Scientist: How does a small protein grip a surface where greasy helical side chains lie close to charged ones? Covering nonpolar atoms pays, but taking water away from a charge costs. The target is methylated-DNA--[protein]-cysteine S-methyltransferase from Methanosarcinales, possibly just one domain of it.

Its sequence is: MEDLELLCREMLRYLKGEQVDFSWCKVDLSHLSDFEKDVLEQTRHIPYGHTITYGELAALIGRRGASRAVGSALSKNPYPIIIPCHRVVSSKGMGGFCGSKDHESLSLKRKLLELEGVKI

The starting minibinder, 93 residues long, is: SKAKKRHNLFWWFLVHVLIIIPIEQGGPNIKGWDKILKIMTKLVRKFRKNGSITKKELGEFIDDLGEVHPSKRFRRKLEKAADKYLKEVEKVN

Colleague: The binder's first and second helices lie against target L4, C8, M11, L12 and L15, and the first also reaches the target's Y79 loop and L108 helix. Every structure and effect on binding here is computed rather than measured.

Scientist: Explain how the binder substitution W12->Q changes binding.

Colleague: It is predicted to leave binding as is. W12, in the first helix, has no stable contact, while glutamine touches and hydrogen bonds to target Y79. Binder N8 loses its own bond to that tyrosine, so this may be an even trade. The starting design remains the current lead.

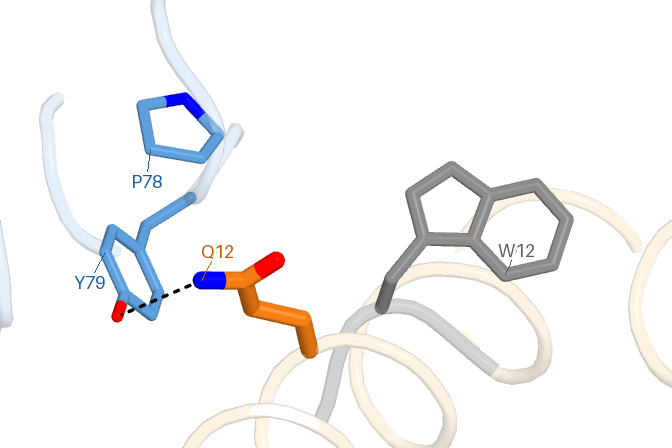
W12->Q beside target P78 and Y79, with the old side chain gray, the new one orange and target residues blue. Each close-up shows one of several predicted models, with close polar atoms joined by dashes; only those that persist from model to model count as bonds in the text.

Scientist: Briefly: W11->Q and binding?

Colleague: A large predicted improvement, making this mutant the current lead. The first-helix tryptophan rests against target L7, Y79 and I82. Glutamine keeps L7 and Y79, and binder I19 gains target L15. Those contacts hardly explain so large an effect, though the bulky indole may fit poorly here.

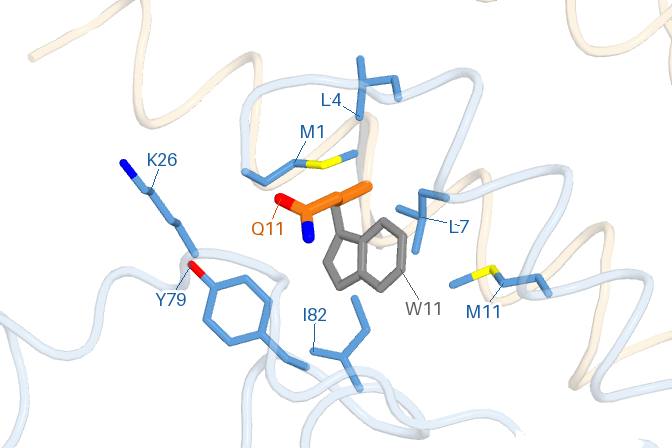
W11->Q among target L4, L7, Y79 and I82.

Scientist: Should the mutant with V15->I and W33->S bind worse than the current lead?

Colleague: No, it is expected to bind better, and both substitutions carry forward. In the first helix, isoleucine keeps valine's contacts with target M11 and I82 and exchanges I81 for Y79 and P80. In the second, tryptophan covers target L12, L15 and K16, whereas serine only grazes L12 and K16. Binder I30 now meets target K16, and binder Q11 hydrogen bonds to the backbone of target K26. Fuller packing at 15 or less bulk at 33 could be responsible.

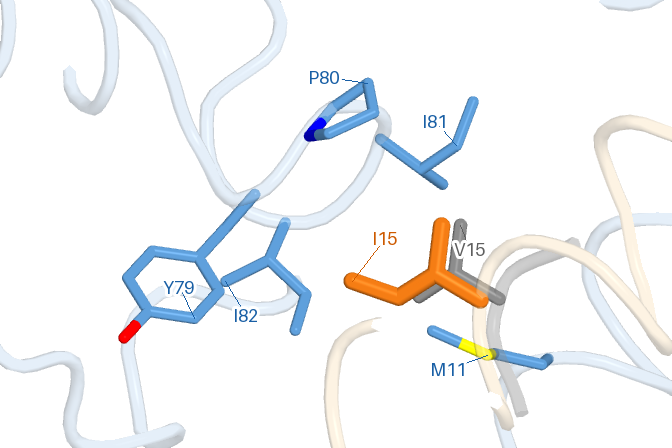
V15->I with target M11, Y79, P80, I81 and I82.

Scientist: Does L18->F with T41->H push affinity up or down?

Colleague: Down, in the prediction, so neither is kept. Phenylalanine, in the first helix, meets target C8, M11 and L12 just as leucine does. Histidine, in the second, adds a bond to the backbone of threonine's partner, target E5, and reaches C8 and R9. But binder I15 loses target Y79, and binder P22 loses target L15. The larger side chains may be prying their neighbors away.

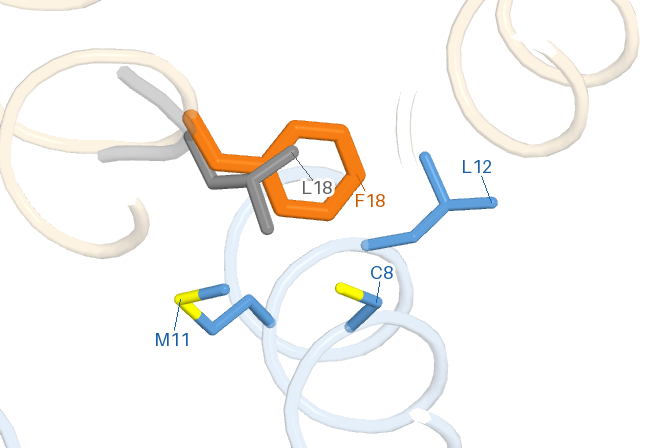
L18->F facing target C8, M11 and L12.

Scientist: How do H7->Y and I23->V together change binding?

Colleague: They leave modelled binding about where it is, and the current lead stands. Both sit in the first helix. Either ring at 7 leans on target L4, while valine at 23 keeps target L108 and K111 and trades L15 for L112, plausibly one nonpolar contact for an equivalent.

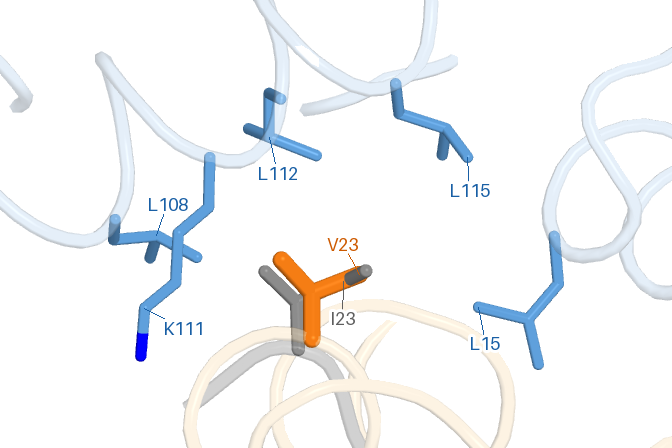
I23->V near target L15, L108, K111 and L112.

Scientist: Briefly: I15->M and binding?

Colleague: No appreciable effect is predicted, so isoleucine stays. Methionine retains target M11, Y79 and I82 and reaches L7 instead of P80, which binder I19 picks up. The position seems to accept a flexible hydrophobic chain as readily as a branched one.

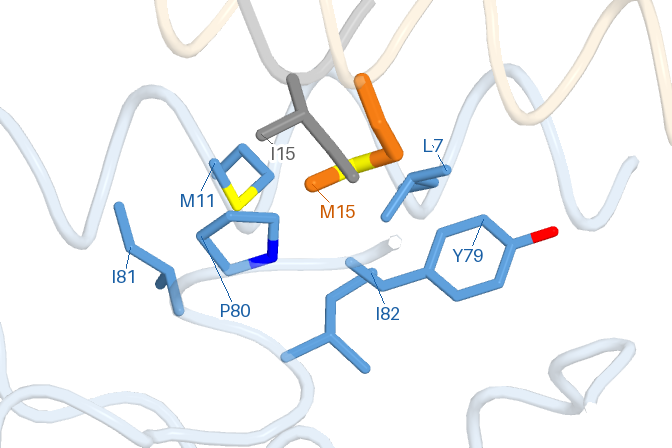
I15->M among target L7, M11, Y79, P80 and I82.

Scientist: In deciding what to keep, should we expect L18->Y with T41->I to bind worse than the current lead?

Colleague: Yes, it is predicted to be worse, and it is set aside. Tyrosine keeps leucine's partners, adds target L15 and hydrogen bonds to the backbone of target C8. Isoleucine at 41 touches target E5, as threonine does. Meanwhile binder I15 loses target M11 and Y79, and binder R45 nears the like charge of target R9. A new hydrogen bond apparently need not repay disruption elsewhere.

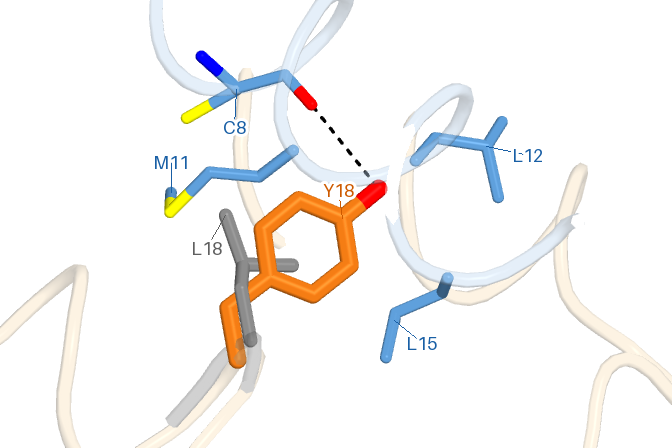
L18->Y with target C8, M11, L12 and L15.

Scientist: Which way does L18->F with F47->I push affinity?

Colleague: Far down, by prediction, so the current lead holds. Position 18 keeps its partners, but binder I15 again loses target Y79, and binder P22 and P28 leave target L15. In the second helix, position 47 shifts from target L4 to M1. Every mutant with a ring at 18 fares worse, which suggests crowding, though each carries another substitution that could share the blame.

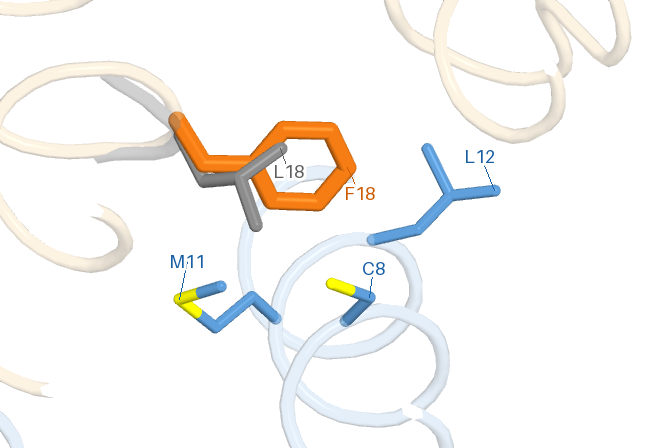
L18->F alongside target C8, M11 and L12.

Scientist: What do I15->K and S33->G do to binding?

Colleague: They sharply erode predicted binding and are dropped. Lysine keeps target Y79 and I82 and gains L7, but loses M11 and P80. Glycine only brushes target L12, and binder Q11 loses its bond to target K26. Placing a charge among nonpolar residues is probably costly, and glycine may loosen the second helix, but the two effects cannot be separated.

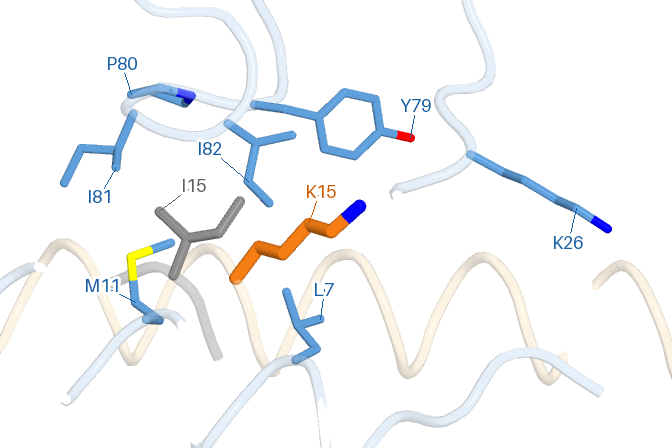
I15->K among target L7, M11, Y79, P80 and I82.

Scientist: Briefly: R45->M and binding?

Colleague: Essentially no computed effect, and arginine stays. From the second helix it forms a salt bridge with target E5, which methionine scarcely reaches. That bridge seems to add little, perhaps because water competes well for both charges.

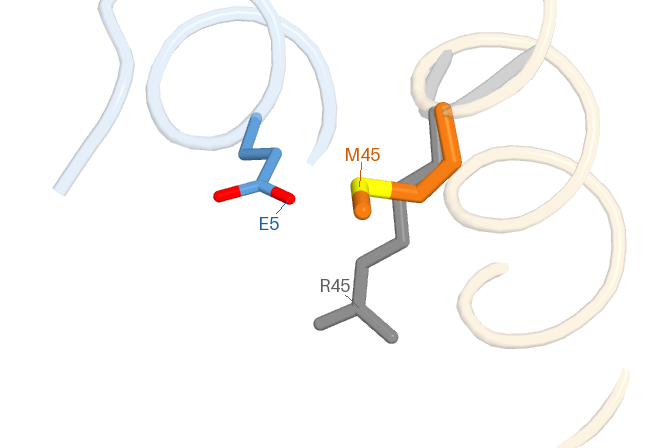
R45->M beside target E5.

Scientist: Should the K77->S mutant bind worse than the current lead?

Colleague: No, about the same is expected, so it is not adopted. The position is in the fourth helix, and neither side chain makes a lasting target contact in this comparison.

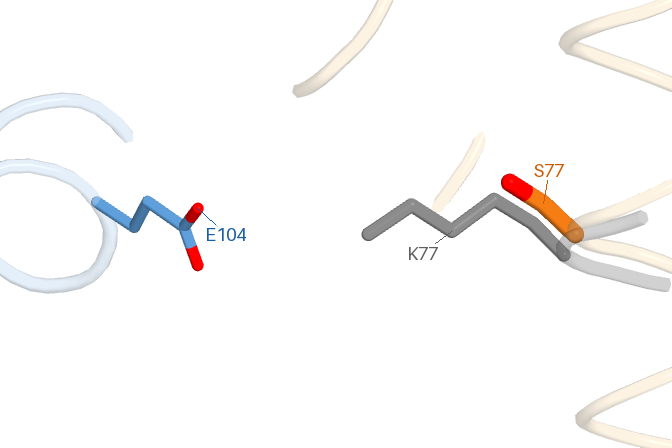
K77->S with target E104.

Scientist: In your view, does L37->F move affinity up or down?

Colleague: Neither direction, the prediction suggests, and leucine remains. Both side chains reach from the second helix to target C8, R9 and L12. There appears to be room for a ring, but it finds no new partner.

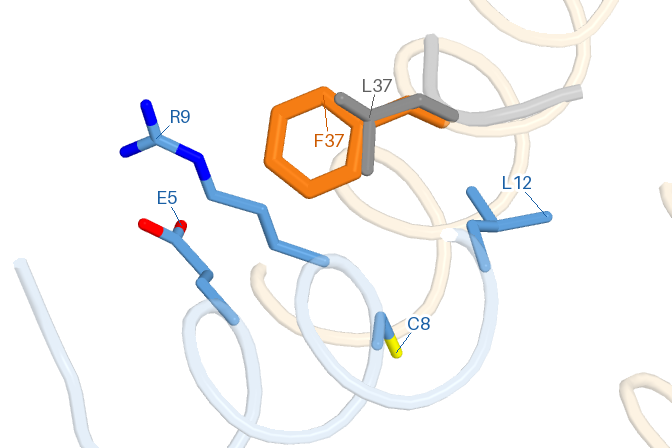
L37->F near target E5, C8, R9 and L12.

Scientist: Explain how P22->F changes binding.

Colleague: It boosts predicted binding, and this mutant becomes the current lead. Proline, late in the first helix, touches only target L15. Phenylalanine keeps that and extends to target L108, K111 and L112. The ring plausibly fills a hydrophobic space between target helices, and removing proline may also ease the binder's helix. Nearby packing shifts, with binder H16 gaining target P80 and binder I19 leaving target M11 and Y14.

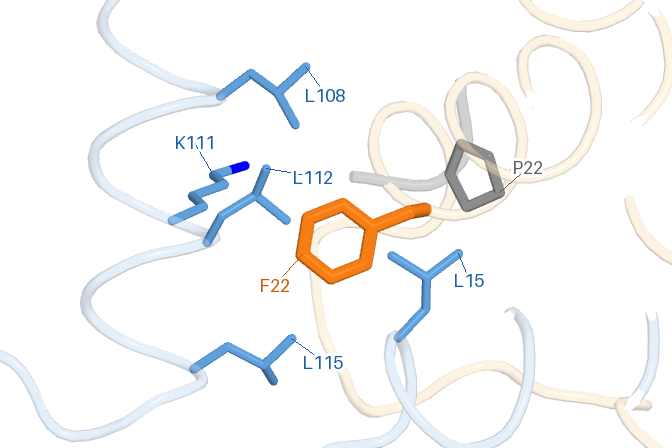
P22->F among target L15, L108, K111, L112 and L115.

Scientist: Briefly: R48->K and binding?

Colleague: No real effect is predicted, so R48 is retained. This second-helix arginine pairs with target E5, while lysine pairs with target E2. One salt bridge seems to stand in for the other.

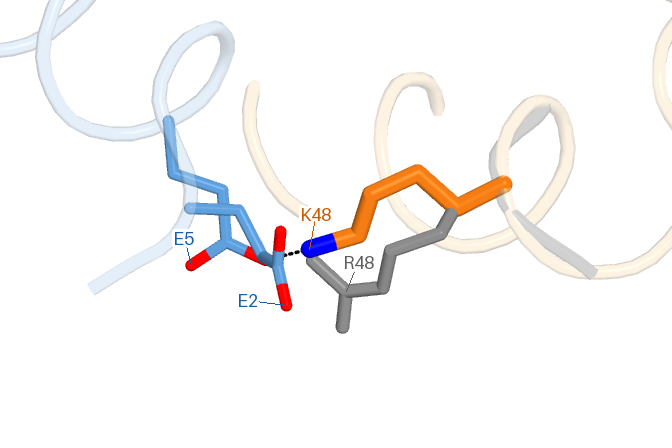
R48->K with target E2 and E5.

Scientist: Would the I23->E mutant bind worse than the current lead?

Colleague: No, it is modelled as about equal, and isoleucine stays. Isoleucine lies against target L108, which glutamate only skims. With binder F22 also covering that leucine, position 23 may have little to contribute.

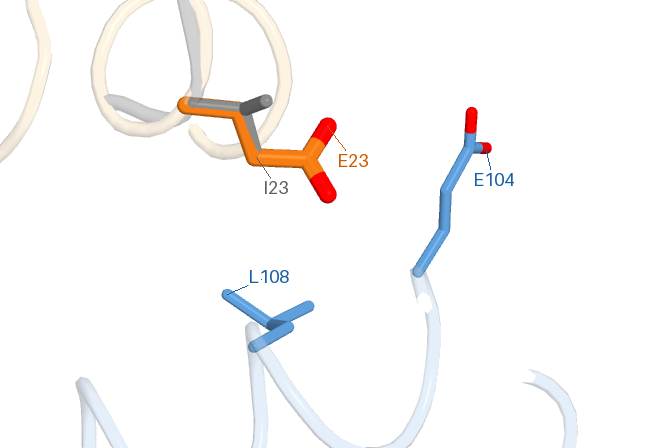
I23->E near target E104 and L108.

Scientist: Do I19->V and R45->K send affinity up or down?

Colleague: Neither, it seems from the prediction, so they are not kept. In the first helix, isoleucine sits against target P80, I81 and L108, and the shorter valine only just reaches them. Lysine at 45 gives up the bridge to target E5. Binder W12 gains target P78 and Y79, which may compensate.

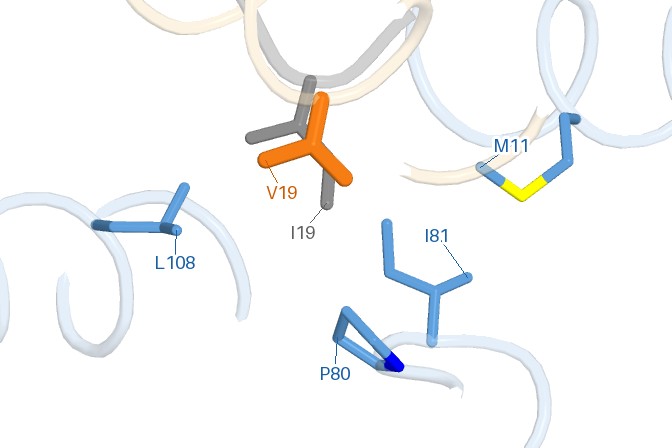
I19->V with target M11, P80, I81 and L108.

Scientist: What does R45->E do to binding?

Colleague: It leaves predicted binding much as it is, and the current lead is unchanged. The salt bridge to target E5 gives way to neighboring negative charges. Tolerance of even a reversal supports the inference that this pairing matters little.

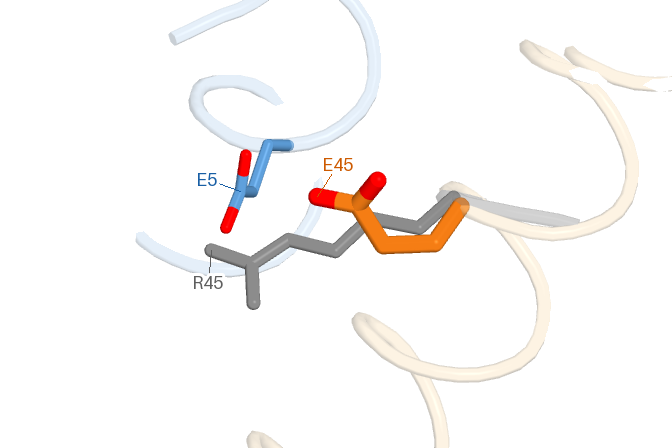
R45->E beside target E5.

Scientist: Briefly: H7->Y with L37->E, and binding?

Colleague: No clear computed effect, so neither carries forward. Tyrosine keeps histidine's contact with target L4. Glutamate at 37 holds on to target R9 and trades C8 for L12. The positive charge of that arginine may make an acid acceptable, although no salt bridge appears.

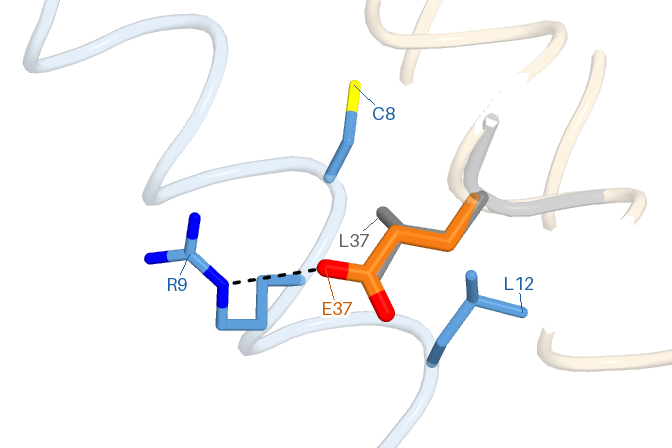
L37->E facing target C8, R9 and L12.

Scientist: Should the H7->R mutant bind worse than the current lead?

Colleague: No, it is expected to bind about the same, and histidine stays. Arginine still touches target L4 and adds a salt bridge to target D3, while binder F47 loses target L4. The changes may cancel, or both may be minor.

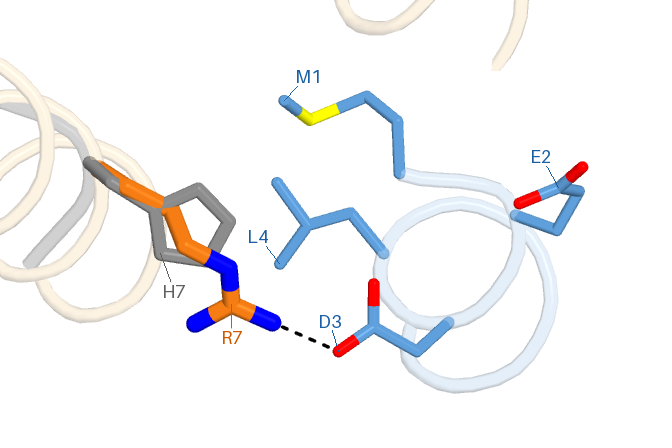
H7->R with target M1, E2, D3 and L4.

Scientist: Which design ranks best overall?

Colleague: The one carrying W11->Q, V15->I, P22->F and W33->S. It is predicted to bind far better than the start, and its interface is modelled with confidence.

Its sequence is: SKAKKRHNLFQWFLIHVLIIIFIEQGGPNIKGSDKILKIMTKLVRKFRKNGSITKKELGEFIDDLGEVHPSKRFRRKLEKAADKYLKEVEKVN

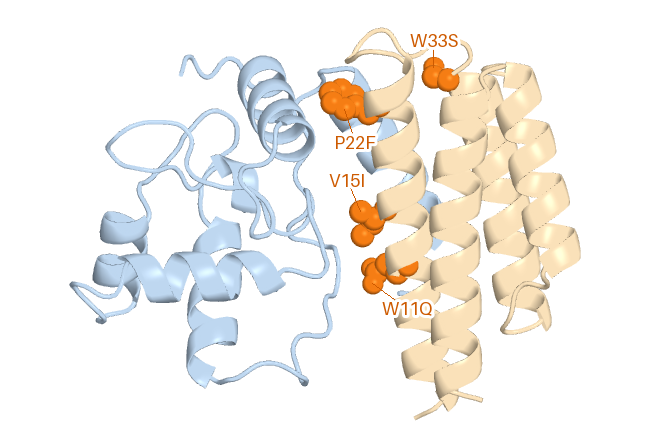
The whole final complex, with the target pale blue, the binder pale orange and side chains that differ from the start as orange spheres.

Scientist: So what does this target want from a binder?

Colleague: The predictions favor a nonpolar face on the first helix, with side chains sized to their places. Binder L14, I15, L18 and I19 cover the target from L4 through M11 and into the Y79 loop. The clearest preferences, each from a lone substitution, are glutamine over tryptophan at 11 and phenylalanine over proline at 22, where the ring spans target L15 and the L108 helix. Isoleucine and methionine both suit 15, and serine at 33 is favored in company with I15.

Binder positions 7, 23 and 37 tolerate varied chemistry, and salt bridges to the acidic start of the target seem to offer little leverage. The predictions argue against a ring at 18, lysine at 15 with glycine at 33, and giving up F47 alongside a change at 18, though all those warnings rest on paired substitutions. They favor keeping leucine at 18 and the packing around it intact.